Substitutions in an antibody Fv against TonB

The target is the energy transducer TonB from Runella zeae, its residues written without a prefix: MNSSFSKLFFLGLFVAYFGTIMRCLSQTEMVFLRVETPPQFVGGQDSLTVYLKNNLRYPTQAYQAKITGKVMVRFVVGSNGEISKSEIISGIGYGCDEEALRVVTLFPKWVPGRQSGKNVAVQQILPIEFALD

The starting Fv, its heavy (H:) and light (L:) chains each numbered sequentially: VH: DVQLQESGPSLVKPSQTLSLTCSVTGDSLSSEYSSWIRKFPGNRLEYMGYVFSTGSTNYNPSLKSRISITRDTSKNQYYLDLNSVTTEDTATYYCANGLFRYWGQGTLVTVSA VL: DIVLTQSPATLSVTPGNSVSLSCRASQSVRINLHWYQQKSHESPRLLIKAATTRLSGIPSRFSGSGSGTDFTLSINSVETEDFGMYFCQQLSPPPYTFGGGTKLEIK

Structure prediction before any mutation:
């Protein structure tokens, strides 16, 4: 006669689990934190470094105040490679946070991440460095 | 998804301040360029400025002495104030977020005596 | 300020034909250029970000090319829904200026 308790407990776990999965699916495509093949900038890390060097502009106020450091930007590389959901996690101010977000927002499509033979959406965290020299 | 809606008066007298509100739904104003753009008669678009999520601003130099863009994160709104308007400020005003990815519907403001 | 010059001012086309719209910047904006469509009584719709990146939901007949000072929006096989205004915008240094627009109209 304890089968009713086990069914209620087991059903409660399934409902909570399915509710969480359905919420993720109903909001947007599922976003992975770790995948078999991570997303990449086209041409890999060396190409990303050159791209940032060519497109990142030093804010005047940061340059004059000699502010250096890394702005940490989170974004999503979609299953189609499109960049979305860009957000500053950690900034250094003096206009650098704005500039870092601008550059990430303007990224061309990345090579999407892959999981189980499929392109999937993957979260990325990228340090954007502001350095003098 | 992200939606923006402009609100405010449709008619303003010369020398007054034009004040508009942008209401944002479906996202927050954190980590965000909160911008204003206007379209003049004759289909010319003009970038007016932005307020960034840190409170820092950038204004078109052509408007710098007259423009103020502010925000209220608790209401998820940001605002345009344009002082000392003339008939040349008659335009459709748009708010835009996501570095101009998302636009409001626009509101026509006429400056007339 | 960076000036963007769009040409032609008006472009008449028969549906089914292909067109190219030009945007030229007064100084290099690298790839930092957006393309917009705006139909009557609507807000601008972002088509292409960063010179070449087509957004989700934008038909594949739209493509962007160019870098530096010379940019092109191409529409392969124009459809009747494509008529309206097209604008470019630079996003390198502020102020983030717009071009004067090209009106795409039925021939």
């Amino acid at each position: 006669m304890n089968s009713s308790f086990s069914k209620l407990f087991f059903l409660g776990l399934f409902v909570a689990y399915f509710g969480t999965i359905m919420r993720c699916l109903s909001q947007t495509e599922m976003v992975f934190l770790r995948v078999e093949t991570p997303p990449q900038f086209v041409g890999g890390q060396d190409s990303l470094t050159v791209y940032l060097k060519n497109n990142l502009r030093y804010p005047t106020q940061a340059y004059q105040a000699k502010i250096t450091g890394k702005v940490m930007v989170r974004f999503v590389v979609g299953s189609n490679g499109e960049i979305s959901k860009s957000e500053i996690i950690s900034g250094i101010g003096y206009g650098c946070d704005e500039e870092a977000l601008r550059v990430v927002t303007l990224f061309p499509k990345w090579v999407p991440g892959r999981q189980s033979g499929k392109n999937v959406a993957v979260q990325q965290i990228l340090p954007i460095e502001f350095a003098l020299d | 998804d992200v939606q923006l809606q402009e609100s405010g008066p449709s008619l303003v007298k010369p020398s007054q301040t034009l004040s508009l509100t942008c209401s944002v739904t479906g996202d927050s104003l954190s980590s965000e360029y909160s911008s204003w753009i206007r379209k003049f008669p004759g289909n010319r678009l003009e970038y007016m400025g932005y307020v960034f999520s840190t409170g820092s601003t950038n204004y078109n130099p052509s408007l710098k002495s007259r423009i103020s863009i502010t925000r209220d994160t608790s209401k998820n709104q940001y605002y345009l104030d344009l002082n000392s308007v003339t008939t040349e400020d008659t335009a459709t005003y748009y708010c835009a977020n996501g570095l101009f990815r998302y636009w409001g519907q626009g509101t026509l403001v006429t400056v007339s005596a | 300020d960076i000036v963007l010059t769009q040409s032609p001012a008006t472009l008449s086309v028969t549906p089914g034909n292909s067109v190219s719209l030009s945007c030229r910047a007064s100084q290099s904006v690298r790839i930092n250029l957006h393309w917009y469509q705006q139909k009557s009584h609507e807000s601008p719709r972002l088509l292409i970000k960063a010179a070449t990146t087509r957004l989700s939901g934008i038909p594949s007949r739209f493509s962007g090319s160019g870098s530096g000072t010379d940019f092109t929006l191409s529409i392969n096989s124009v459809e009747t829904e494509d008529f309206g205004m097209y604008f470019c915008q630079q996003l390198s240094p502020p102020p983030y200026t717009f071009g004067g627009g090209t009106k795409l109209e039925i021939k």

All structures and binding effects here come from computed models of the complex, not from measurements.

1. In CDR-L2, L:Arg54 grazes Lys109 and L:Leu55 grazes Glu82. What do L:Arg54Lys and L:Leu55Phe do together? Prediction: The mutant ranks level with the starting design, which remains the running best. The lysine brushes Glu82 and Lys109, the phenylalanine brushes Glu82, and L:Thr53 stops packing against Lys109. These positions seem too peripheral for chemically similar replacements to matter.

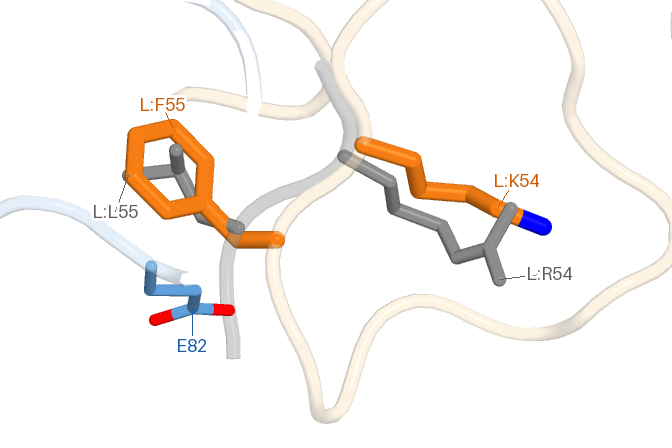
L:Arg54Lys and L:Leu55Phe near Glu82, with old side chains in gray, new ones in orange and target residues in blue. Only one of the repeated predictions is pictured each time, with dashes for its possible hydrogen bonds; some don't hold up in repeat predictions, and the text doesn't count them.

2. L:His34 in CDR-L1 lightly touches Leu106, while the backbone of L:Leu91 in CDR-L3 hydrogen-bonds to Arg102. How does L:His34Asn with L:Leu91Ala fare? Prediction: It ranks far lower, with no reliable placement on the target. Alanine could still make a backbone bond, so the smaller side chains may instead leave the loops poorly supported. Neither substitution can be singled out.

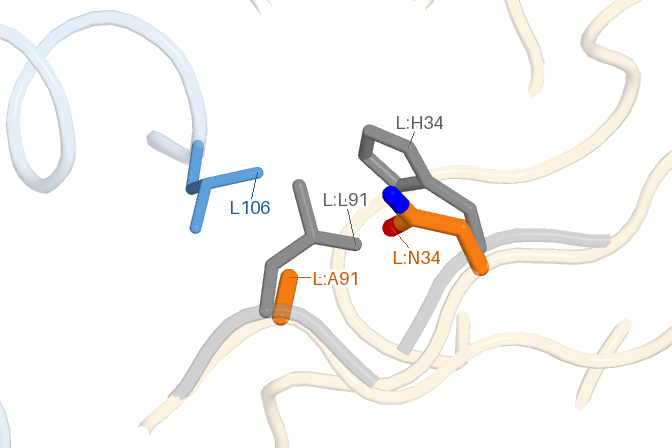
L:Leu91Ala and L:His34Asn near Leu106, laid onto the earlier design's pose.

3. L:Arg30 in CDR-L1 lies against Asn54 and hydrogen-bonds to its backbone, and L:Ser92 in CDR-L3 hydrogen-bonds to Arg57. What follows from L:Arg30Lys and L:Ser92Asn? Prediction: The ranking holds steady, and neither is kept. Lysine reproduces the arginine's contacts. Asparagine retains the bond to Arg57 and adds packing against Arg57 and Arg102, but both positions keep their charge, which may explain the lack of effect.

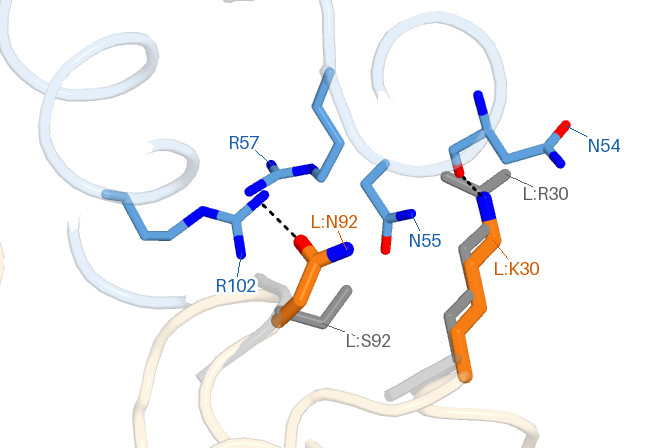
L:Arg30Lys and L:Ser92Asn with Asn54, Asn55, Arg57 and Arg102.

4. H:Tyr33 in CDR-H1 rests on Glu98, Leu101 and Arg102 and hydrogen-bonds to the Glu98 backbone, while L:Ile31 in CDR-L1 packs against Tyr51. What comes of H:Tyr33Gln with L:Ile31Asn? Prediction: The pair brings a large predicted loss. The glutamine only skims Glu98 and Arg102, the asparagine only skims Tyr51 and Asn55, and L:Ser56 loses its hydrogen bond to Asn80. Polar amides probably cannot replace the nonpolar surface laid against these helices, though each one's share is unknown.

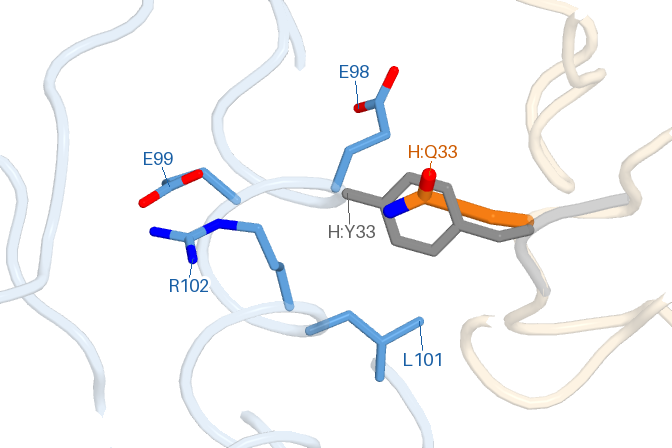
H:Tyr33Gln with Glu98, Glu99, Leu101 and Arg102.

5. Beside H:Tyr33 and its helix contacts, H:Glu32 just reaches Leu101. What if H:Glu32Gly and H:Tyr33Gly remove both side chains? Prediction: This mutant ranks far worse, and no dependable complex emerges. Losing the ring's broad packing is the likely cause, although adjacent glycines could also loosen CDR-H1.

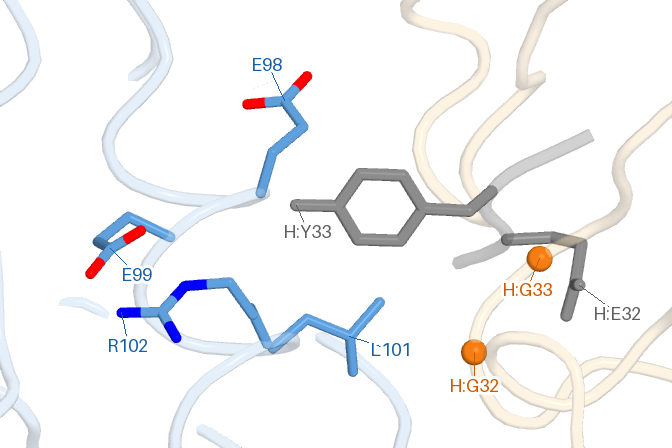
H:Tyr33Gly and H:Glu32Gly with Glu98, Glu99, Leu101 and Arg102.

6. L:Asn32 in CDR-L1 hydrogen-bonds to Arg102 and packs against Leu106. How does L:Asn32His compare? Prediction: It ranks higher and becomes the running best. Histidine keeps both contacts, adds a hydrogen bond to Tyr51 and packs against Asn55. Elsewhere, framework residue L:Lys49 gains a bond to the Ile83 backbone, while L:Ala50 loses its packing on Leu106. The larger polar ring appears to span the two target helices better than the amide.

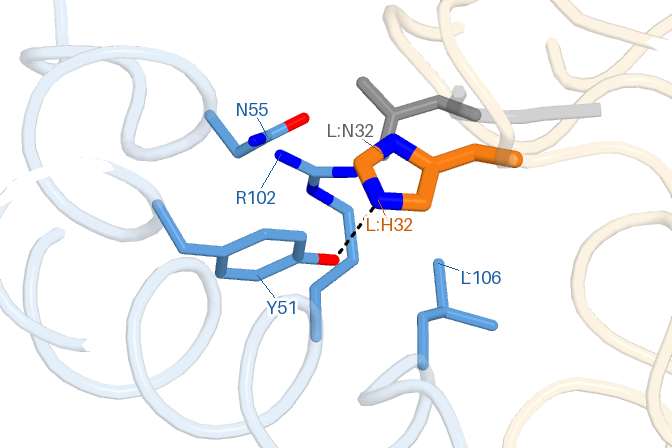
L:Asn32His with Tyr51, Asn55, Arg102 and Leu106.

7. H:Tyr50 in CDR-H2 makes only glancing contact with Glu98. What is the effect of H:Tyr50Ser? Prediction: The result is a predicted loss. Serine has no lasting target contact, H:Tyr33 stops packing against Glu98, and H:Ser31 lets go of Glu87 and Ile88. H:Asp27 gains a salt bridge with Lys85 and H:Glu32 settles on Leu101, but L:Arg30 comes close to the like-charged Arg57. The tyrosine may serve mainly to hold its neighbours in place.

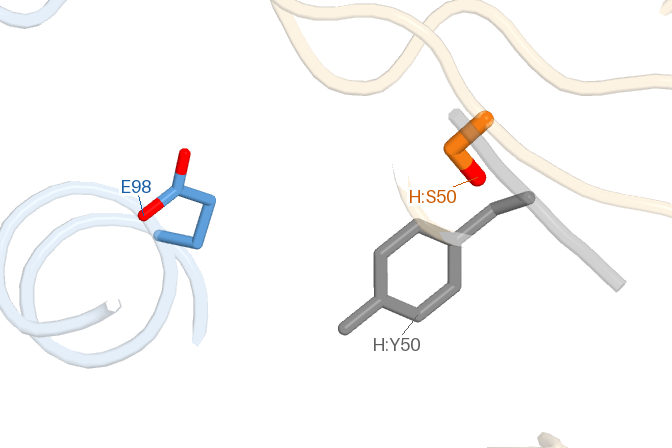
H:Tyr50Ser near Glu98.

8. H:Glu32 still only grazes Leu101, and L:Ser92 hydrogen-bonds to Arg57. What happens when H:Glu32Gly accompanies L:Ser92Asp? Prediction: The mutant ranks better, and both substitutions enter the running best. Aspartate forms salt bridges with Arg57 and Arg102 and packs against the latter, while glycine stays marginal. L:His32 trades its hydrogen bonds to Tyr51 and Arg102 for one to Asn55, H:Ser31 loses its bond to the Ile88 backbone, and L:Arg30 sits near both target arginines. Since neutral asparagine at L:92 brought no gain in mutant 3, negative charge is a plausible explanation, though the glycine may contribute.

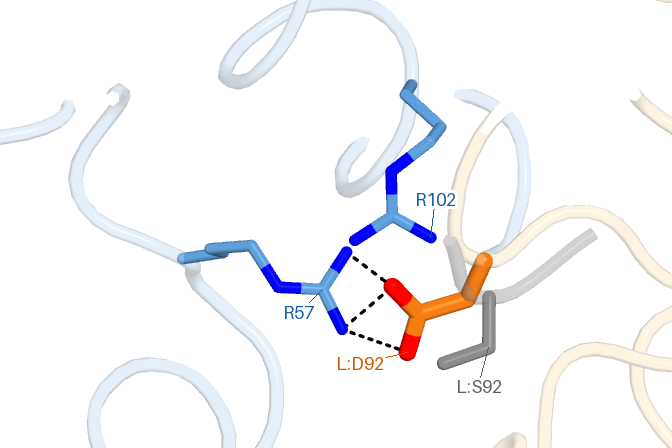
L:Ser92Asp with Arg57 and Arg102.

9. H:Ser31 in CDR-H1 packs against Glu87, on a target strand. Does H:Ser31Arg change anything? Prediction: The ranking is essentially unchanged, so serine stays. Arginine also lies against Glu87 but forms no salt bridge, suggesting that opposite charges offer little without suitable geometry.

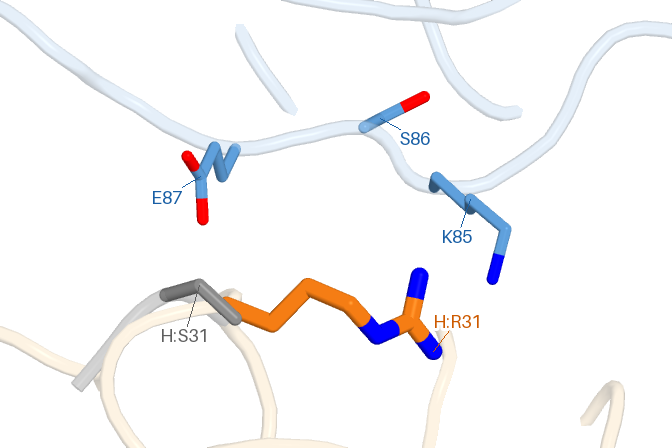
H:Ser31Arg with Lys85, Ser86 and Glu87.

10. H:Leu99 in CDR-H3 nestles against Arg102, Thr105 and Leu106. L:Arg30 bonds to the Asn54 backbone and packs against Asn55, close to the positive charges of Arg57 and Arg102. How do H:Leu99Trp and L:Arg30Asn perform? Prediction: They rank far lower, leaving no trustworthy binding pose. Tryptophan may be too bulky for this central spot, and asparagine may be too short to reach Asn54. Either could outweigh any relief from charge repulsion.

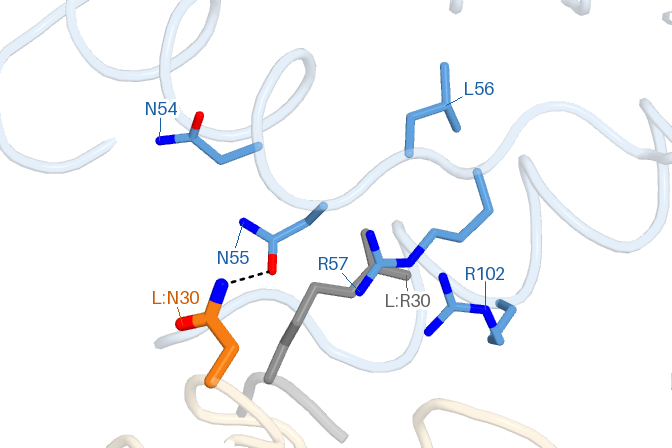
L:Arg30Asn with Asn54, Asn55, Leu56, Arg57 and Arg102.

11. In CDR-H2, H:Tyr50 brushes Glu98 and H:Phe52 covers Asp97, Glu98 and Leu101. Where does H:Tyr50Leu with H:Phe52Tyr land? Prediction: It ranks worse than the running best. Leucine makes no stable target contact, and the new tyrosine packs only against Glu98. H:Tyr33 comes off Glu98, shifting its hydrogen bond to the Arg102 backbone, and H:Ser31 leaves Glu87. The resemblance to mutant 7 suggests a supporting role for the H:Tyr50 ring, though the added hydroxyl at H:52 could also hurt.

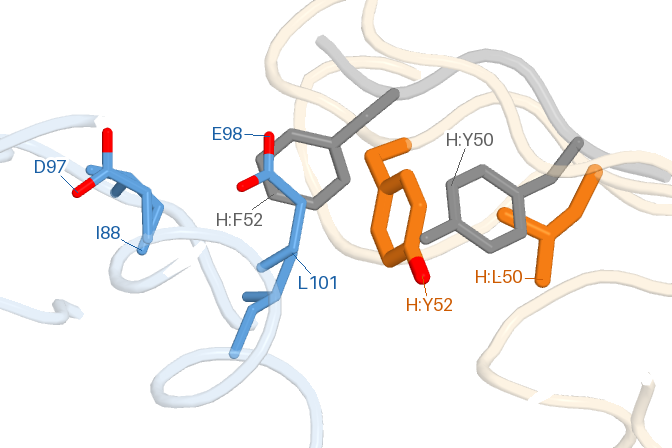
H:Phe52Tyr and H:Tyr50Leu with Ile88, Asp97, Glu98 and Leu101.

12. H:Tyr33 bonds to the Glu98 backbone and rests on Glu98, Leu101 and Arg102, while L:Pro93 in CDR-L3 only skims Arg57. What do H:Tyr33Phe and L:Pro93Glu bring? Prediction: A predicted gain makes this the running best. Phenylalanine gives up the hydrogen bond but keeps the packing, and glutamate forms a salt bridge with Arg57. H:Phe52 now reaches Ile88 and L:His32 regains its bond to Arg102, although L:Asp92 no longer packs there. The hydroxyl looks dispensable and the added charge helpful, but their effects are not separated.

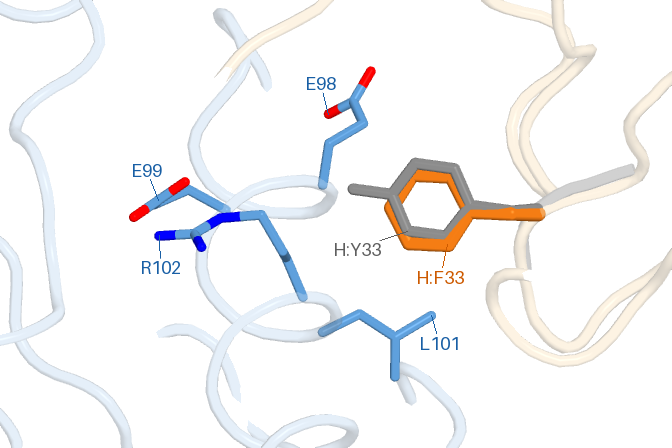
H:Tyr33Phe with Glu98, Glu99, Leu101 and Arg102.

13. H:Ser56 in CDR-H2 hydrogen-bonds to Glu98. What does H:Ser56Pro do? Prediction: It ranks neither higher nor lower and is not adopted. Proline packs against Glu98 instead, so either the packing compensates or the hydrogen bond was worth little.

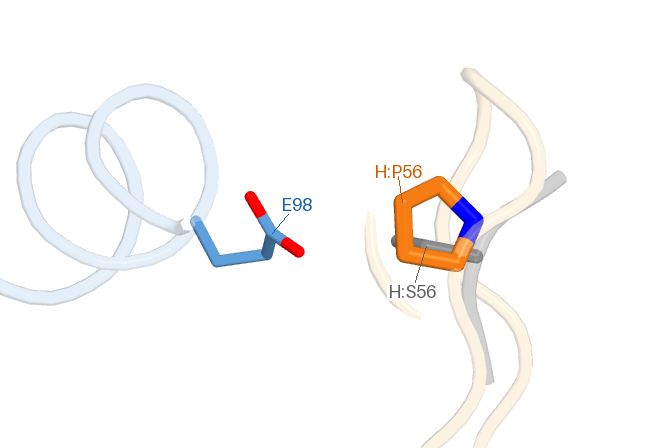
H:Ser56Pro beside Glu98.

14. H:Ser31 continues to lie against Glu87. How does H:Ser31Val rank? Prediction: It comes out about even, and serine again remains. Valine loses the Glu87 packing and only brushes Ser86 and Leu101. With arginine also neutral, this position seems to contribute little.

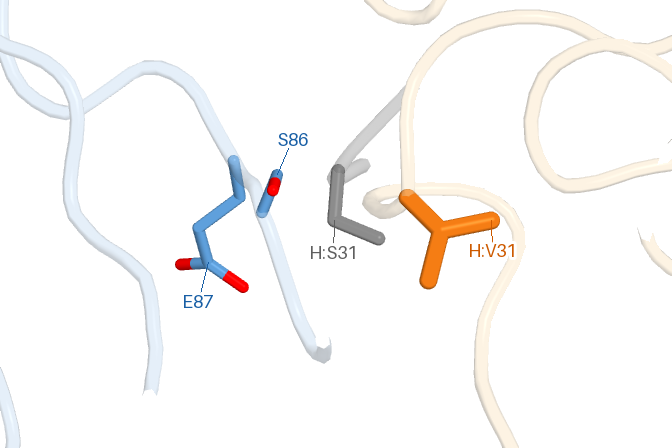
H:Ser31Val with Ser86 and Glu87.

15. H:Phe33 packs against Glu98, Leu101 and Arg102. What results from H:Phe33Ile? Prediction: The mutant ranks lower and is set aside. Isoleucine retains only Leu101, which H:Phe52 stops packing against, and a new salt bridge from H:Arg101 to Glu82 does not make up the difference. Hydrophobicity alone seems insufficient: a flat aromatic ring covers more of this helix than a short branched chain.

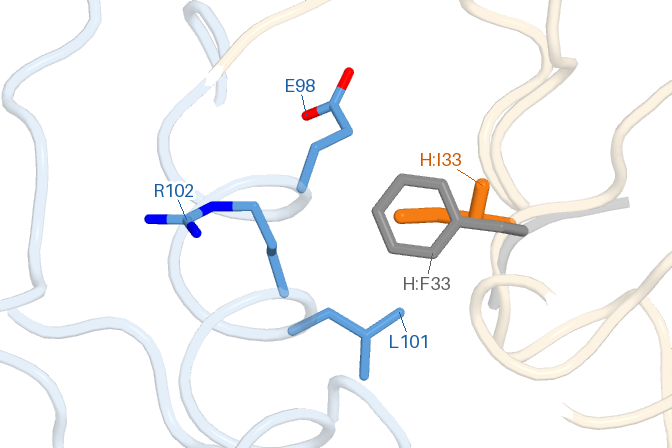
H:Phe33Ile with Glu98, Leu101 and Arg102.

The best design overall is mutant 12, carrying H:Glu32Gly, H:Tyr33Phe, L:Asn32His, L:Ser92Asp and L:Pro93Glu. It ranks far higher than the start, with a confidently predicted interface.

Its sequences are: VH: DVQLQESGPSLVKPSQTLSLTCSVTGDSLSSGFSSWIRKFPGNRLEYMGYVFSTGSTNYNPSLKSRISITRDTSKNQYYLDLNSVTTEDTATYYCANGLFRYWGQGTLVTVSA VL: DIVLTQSPATLSVTPGNSVSLSCRASQSVRIHLHWYQQKSHESPRLLIKAATTRLSGIPSRFSGSGSGTDFTLSINSVETEDFGMYFCQQLDEPPYTFGGGTKLEIK

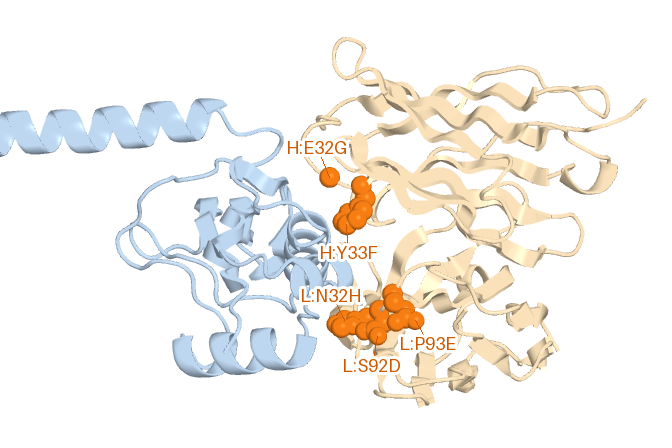
The final complex, with the target in pale blue, the binder in pale orange and side chains that differ from the start as orange spheres.

What does this target want from a binder? The predictions favor nonpolar packing along the helix from Asp97 to Leu106, with an aromatic ring at H:33, phenylalanine at H:52 and leucine at H:99. Tyrosine at H:50 appears to support this arrangement despite making little contact itself. On the light chain, they favor histidine at L:32, between Asn55, Arg102 and Leu106, and acidic residues at L:92 and L:93 facing Arg57. The best model also keeps L:Ile31 on Tyr51, a long basic side chain at L:30 reaching Asn54, and hydrogen bonds from L:Lys49 to the Thr105 and Phe107 backbones and from the L:Leu91 backbone to Arg102.

Positions H:31, H:56, L:54 and L:55 tolerate the replacements tried, without predicted benefit. The predictions argue against nonaromatic residues at H:33 or H:50. They also counsel caution with tryptophan at H:99, tyrosine at H:52, asparagine at L:30 or L:31, and smaller side chains at L:34 and L:91, although each of those losses arose in a pair of substitutions.